The target is small nuclear ribonucleoprotein E, from Amniota.

Target sequence: MSGLGATVVQNLIFRYLQNRSRIQVWLYEQVNMRIEGCIIGFDEYMNLVLDDAEEIHSKTKSRKQLGRIMLKGDNITLLQSVSN

Starting nanobody, numbered sequentially along the chain: QVQLQESGGGLVQAGGSLRLSCAASGRTFSSYLFGWYRQAPGKEREFVATISRGGSTFYADSVKGRFTISRDNAKNTVYLQMNSLKPEDTAVYYCAATRTDGLSDGIFILDWPDYWGQGTQVTVSS

Predicted structure:
């Protein structure tokens, strides 16, 4: 792992947590869906706790409510804030 | 479907330890995420710990460092080792199971388990 890259990602996650940002999360094993939720916690391994989480299918845009979830950090490929 | 039965609760003095067990019956133990939850009188049921089918764990801040969740797939059993118990740990403890249908072993649903055990009382005296 890159120390500089990990530091940048941890700072981004911390800012999302402080702002109670709703984020979208892309996963290594789920190319046709992503997770969306409000970040409420994380740890040093980049495991994330999301509140009001939803599973979103990329083609149909259908949404499935998941509630509060924990995402294991090693499954995460991309984080981005929900903009509009 | 899965059926869950907890055991190992009881009365213990502060600073003491207890180990809770949750026997799971059903054909698909290895395909479930398991967790422990607790409910004190007059309070909402709260998350304590969870373990994925692959063994990844997550803990509530209030128990981190004191409690350890584990699973034994050969015995279809989930455990909660509770150390350094405090009076505020007094509650009915529930084992719970969540289907991991359609999700990878990195996503844990914490609020809405699909199946619940009957609960076991833990009382920590001062």

Every structure and binding outcome here is a computed prediction, untested by experiment.

The first design makes two replacements in the nanobody, F58W in CDR2 and D111Y in CDR3. Phe58 rests on the target's Val49 and Met70, while Asp111 hydrogen-bonds to the backbone of target Arg68, near the like-charged Asp51. The pair ranks lower than the start. No reliable pose emerges, and either larger ring could be responsible.

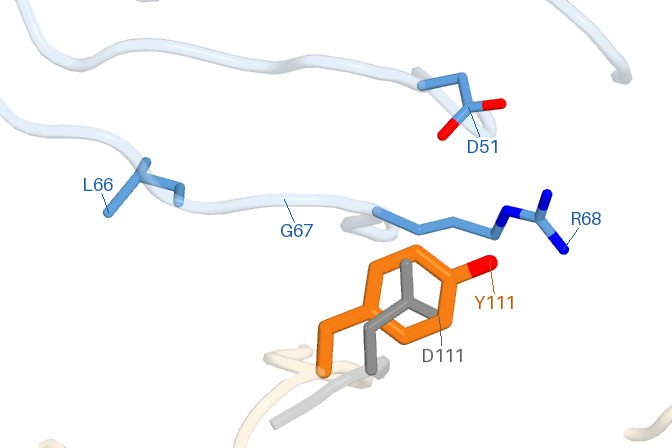
D111Y overlaid on the earlier pose, with the old side chain gray, the new one orange, and target Asp51, Leu66, Gly67 and Arg68 blue. These views use one predicted model apiece and draw its polar contacts as dashes; some don't hold up in repeat predictions, and the text doesn't count them.

G106S changes a CDR3 glycine that shares a backbone hydrogen bond with target Lys72. Predicted binding is essentially unchanged, so the start remains the best design so far. Serine keeps the bond and touches target Asn75, but the binder's Ile107 loses contact with target Leu27, perhaps cancelling the gain.

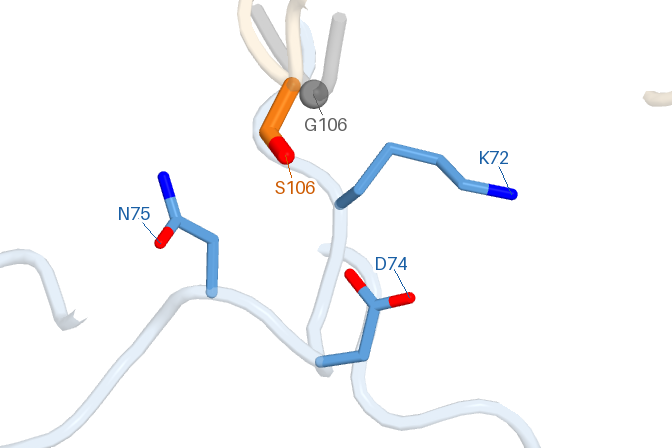
G106S beside target Lys72, Asp74 and Asn75.

Next comes L110F in CDR3, where leucine pairs its backbone with target Arg68 and lies against that residue and Ile69. The result is a poorer predicted binder. Its placement is uncertain, but a rigid ring may fit badly where the two backbones run so close.

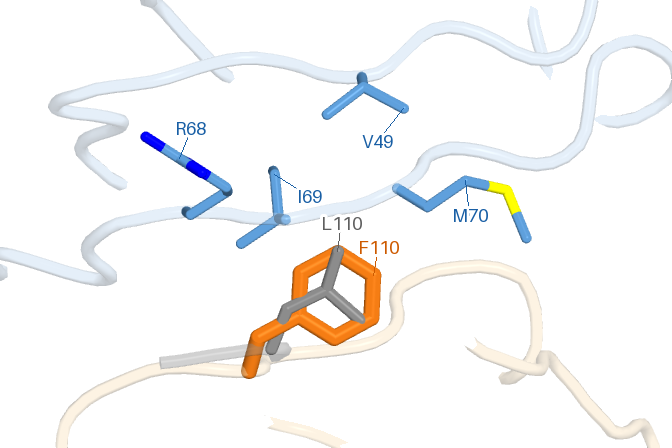
L110F with target Val49, Arg68, Ile69 and Met70.

F58Y is now combined with G106S, altering the ring on the target's Val49 and Met70 and the glycine bonded to its Lys72. The calculation favors this design, and both replacements carry forward. Tyr58 keeps only the Met70 contact, while Ser106 retains the backbone bond and leans on target Lys72 and Asn75. Binder Ile107 again leaves target Leu27. Since serine alone made no difference, the gain probably comes from tyrosine or the combination.

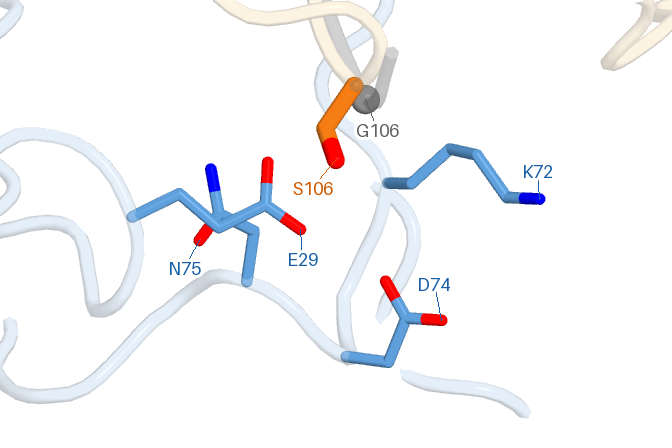
G106S among target Glu29, Lys72, Asp74 and Asn75.

T100L and L110D both fall in CDR3. Thr100 has no steady partner, whereas Leu110 lies along target Arg68 and Ile69. Predicted binding is much weaker than for the best design so far, with no dependable pose. Putting a charge against the hydrophobic Ile69 is a plausible cause, though the two effects cannot be separated.

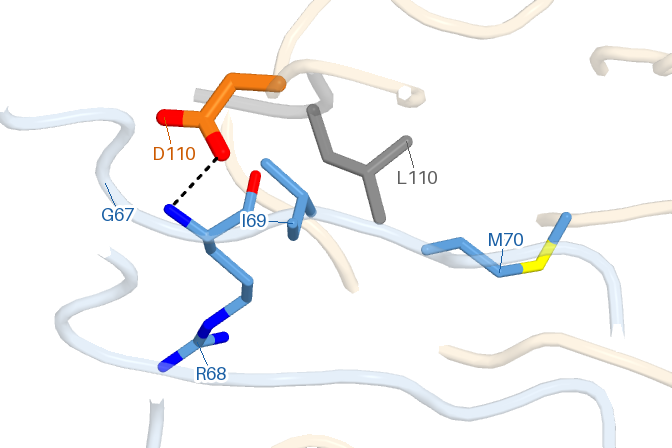
L110D next to target Gly67, Arg68, Ile69 and Met70.

Another design pairs Y32L in CDR1 with F108G in CDR3. Tyr32 makes no lasting contact, while Phe108 bonds to the backbone of target Met70 and covers both Met70 and Lys72. This ranks far lower, and the binder cannot be placed reliably. Glycine removes the ring and probably loosens the paired backbone, although Leu32 may contribute too.

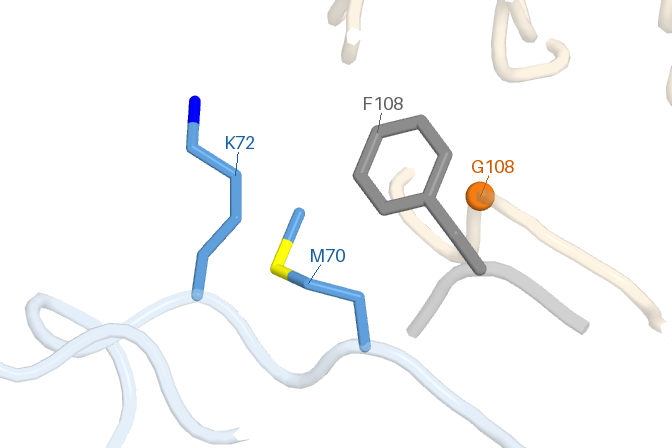
F108G overlaid on the earlier pose, near target Met70 and Lys72.

G102R and I107D alter a CDR3 glycine whose backbone bonds to target Gln30 and an isoleucine nestled against target Ile35 and Ile69. Together they are predicted to destabilize the complex severely, leaving no clear pose. Burying aspartate among hydrophobic strand residues would be costly, and arginine may also crowd the loop.

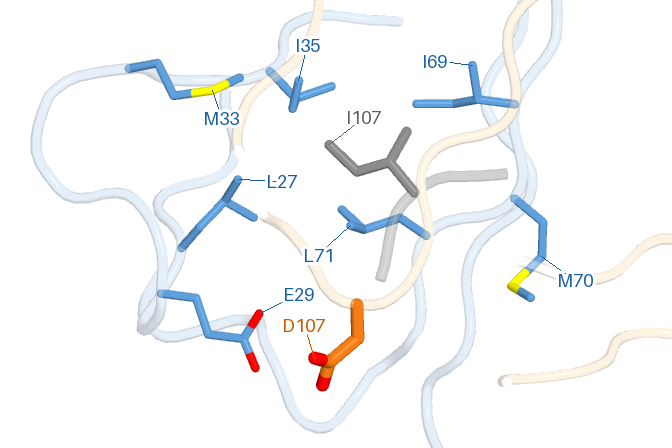
I107D overlaid on the earlier pose, with target Leu27, Ile35, Ile69 and Leu71.

G102N changes only that glycine, with its bond to target Gln30. The design is disfavored. Asparagine merely grazes the target's Met33, Glu55 and His57, and the Gln30 bond disappears. A new contact between binder Ile109 and target Leu66 apparently cannot compensate, suggesting that the loop benefits from glycine's small size or flexibility.

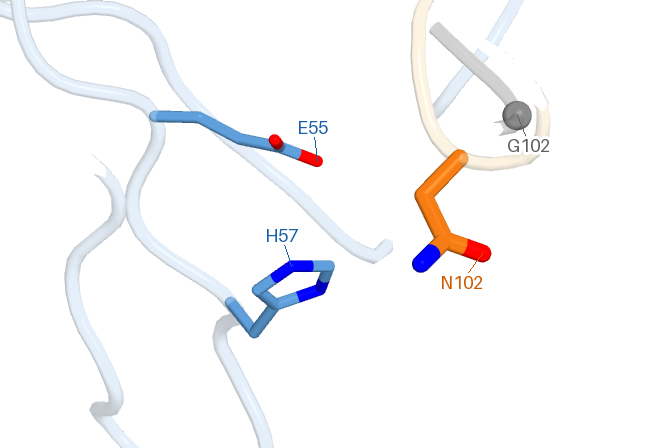
G102N near target Glu55 and His57.

Y58L and D111F replace the tyrosine on target Met70 and the aspartate bonded to target Arg68. This is a much poorer predicted binder, without a trustworthy pose. Any relief from removing the negative charge near target Asp51 seems outweighed by the loss of the ring at 58, the loss of the acid beside Arg68, or both.

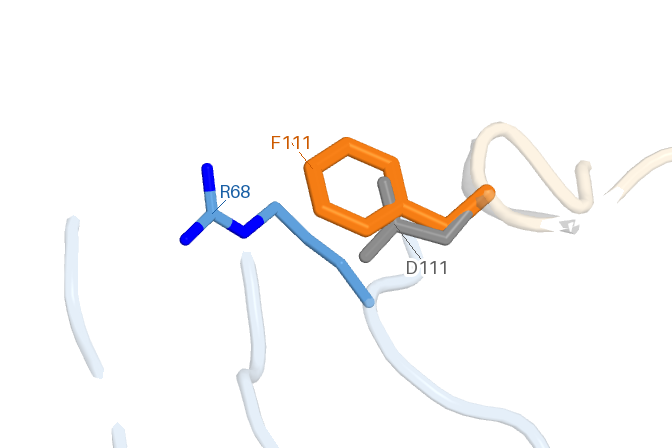
D111F overlaid on the earlier pose, beside target Arg68.

L103H involves a CDR3 leucine that only brushes the target's Gln30, Glu55 and Leu66. Predicted binding becomes far weaker, and the pose is unresolved. Such light contacts do not explain so large an effect; leucine may help shape the loop.

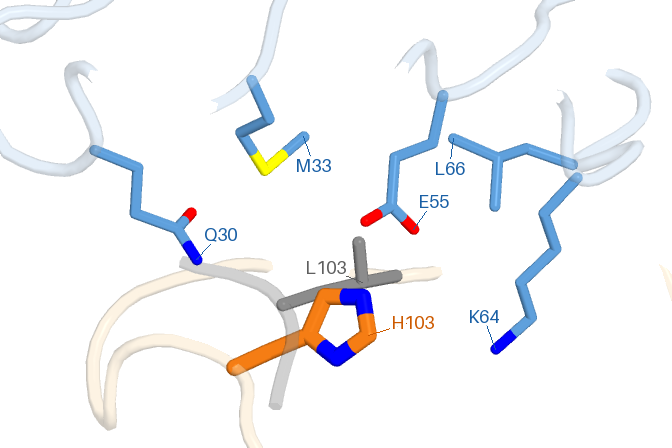
L103H overlaid on the earlier pose, with target Gln30, Met33, Glu55 and Leu66.

F108G returns alongside W112D. Phe108 covers target Met70 and Lys72, and Trp112, further along CDR3, sits against target Gly67. The design ranks lower and yields no reliable pose. Both designs containing Gly108 have now lost ground, which points toward the missing ring without isolating it.

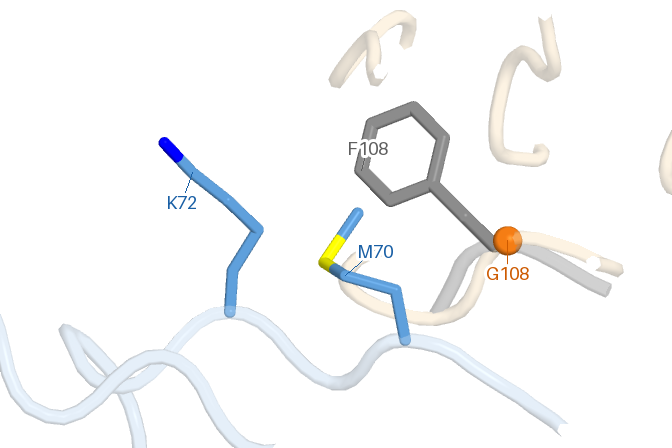
F108G beside target Met70 and Lys72.

W112D is then made alone, removing the large ring from target Gly67. It is predicted to stabilize the complex greatly and becomes part of the best design so far. Asp112 has no steady target contact, so direct interactions do not explain the gain. A small, water-friendly residue may let the loop settle more comfortably. The result also implicates F108G in the previous design's decline, showing how one replacement can mask another.

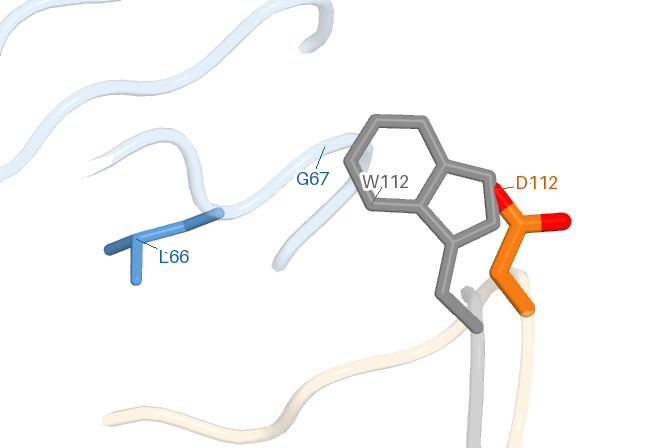
W112D near target Leu66 and Gly67.

S104P and D111E follow, both in CDR3. Ser104 touches target Gln30, and Asp111 now forms a salt bridge with target Arg68. Predicted binding is stronger, and both are kept. Pro104 reaches target Met33 as well as Gln30. Glu111, still near target Asp51, lies along Gly67 and Arg68 and trades the salt bridge for a bond to the arginine's backbone. Binder Ile107 also gains target Leu71. Proline may stiffen the loop while glutamate adds reach, but neither can be credited alone.

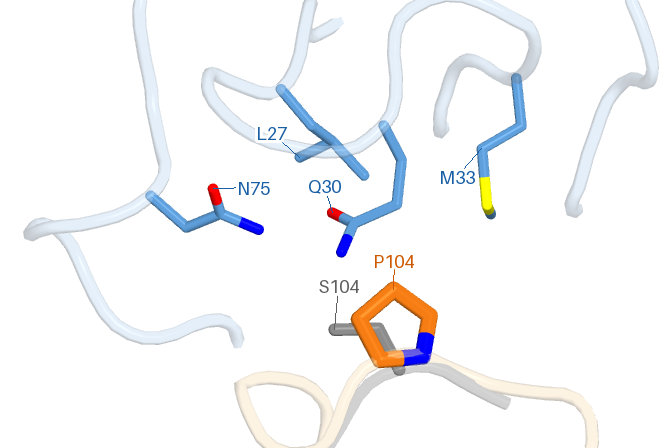
S104P with target Leu27, Gln30, Met33 and Asn75.

Y58W and I107F enlarge the tyrosine on target Met70 and the isoleucine against target Ile35, Ile69 and Leu71. The calculation strongly disfavors the pair. The binder adopts a different pose, with Trp58 on the target's Gln10, Phe14 and Phe42, and Phe107 on its Phe42, Asp43, Asn47, Val49 and Met70. The shift suggests that the original site cannot accommodate at least one of the larger side chains.

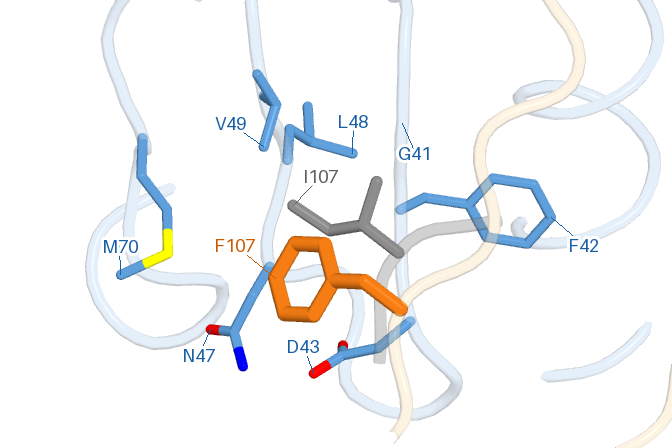
I107F with the old binder overlaid on the new pose, near target Phe42, Asp43, Asn47, Val49 and Met70.

S106N replaces a serine that hydrogen-bonds to target Asn75 and pairs its backbone with Lys72. It ranks lower than the best design so far. Asparagine preserves the backbone bond and touches both target residues, but loses the hydrogen bond to Asn75. Serine's short hydroxyl side chain probably suits that spacing better.

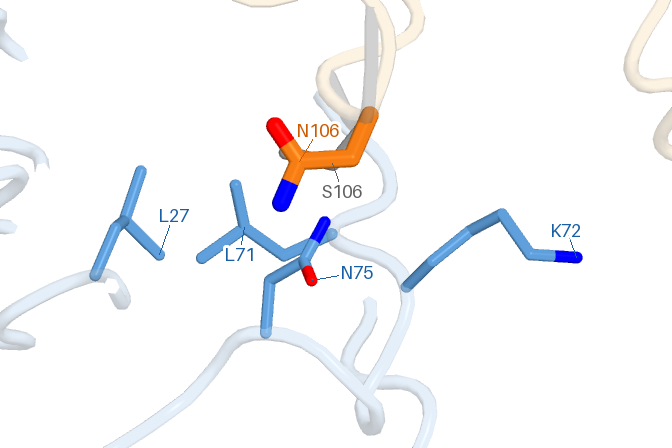
S106N among target Leu27, Leu71, Lys72 and Asn75.

Y58I exchanges the ring resting on target Met70 for a branched side chain. Predicted binding is weaker. Isoleucine still meets Met70, but binder Glu111 loses its bond to the backbone of target Arg68. Tyrosine's flat face may suit methionine better and help hold the binder at the angle that bond needs.

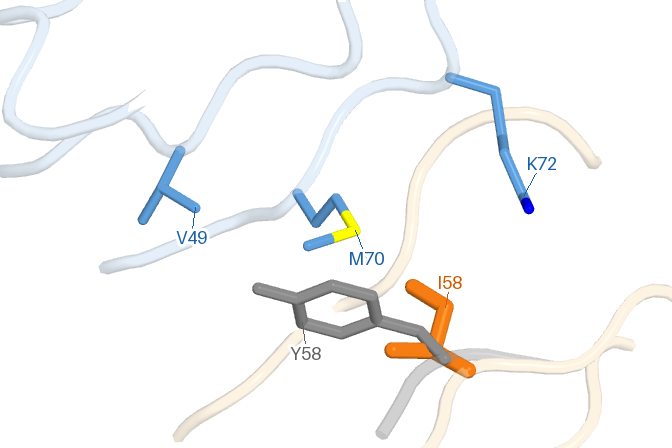
Y58I beside target Val49, Met70 and Lys72.

S106M and I107W change the serine bonded to target Lys72 and Asn75 and the isoleucine against target Ile35, Ile69 and Leu71. The design ranks far lower, with no credible pose. Methionine lacks serine's hydroxyl and tryptophan may overfill the hydrophobic patch, so either could account for the loss.

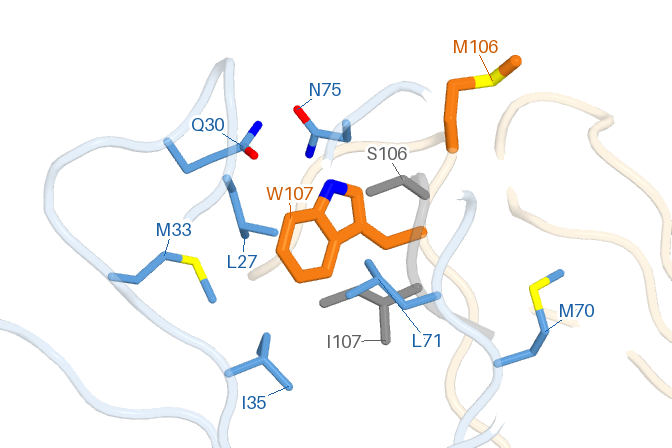
I107W and S106M overlaid on the earlier pose, with target Leu27, Ile35, Leu71 and Asn75.

The best design overall carries F58Y, S104P, G106S, D111E and W112D, and is a far better predicted binder than the start, with a confidently modelled interface.

Its sequence: QVQLQESGGGLVQAGGSLRLSCAASGRTFSSYLFGWYRQAPGKEREFVATISRGGSTYYADSVKGRFTISRDNAKNTVYLQMNSLKPEDTAVYYCAATRTDGLPDSIFILEDPDYWGQGTQVTVSS

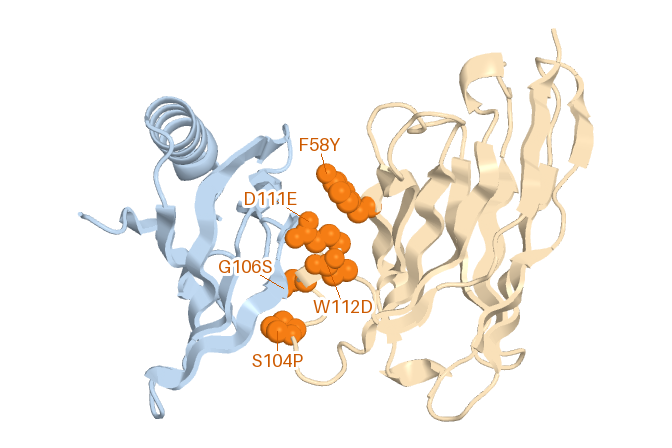
The whole final complex, with the target pale blue, the binder pale orange and the side chains that differ from the start as orange spheres.

Against this target, the predictions favor a CDR3 that runs along the edge of a strand, with the backbones of binder positions 106, 108 and 110 bonded to target Lys72, Met70 and Arg68. Hydrophobic side chains of matching size support that pairing: isoleucine at 107 against the target's Ile35, Ile69 and Leu71, phenylalanine at 108 over its Met70 and Lys72, and leucine at 110 along its Arg68 to Met70.

Around this core, the preferred binder has Tyr58 on target Met70, a small hydroxyl at 106 for target Asn75, and Leu103 and Ile109 on target Leu66. It keeps glycine at 102, combines proline at 104 with glutamate at 111, and has aspartate instead of tryptophan at 112. The predictions disfavor designs that put charges or bulky rings at 107 or 110, strip the ring from 108, or place an aromatic residue at 111, though most of those warnings come from paired replacements.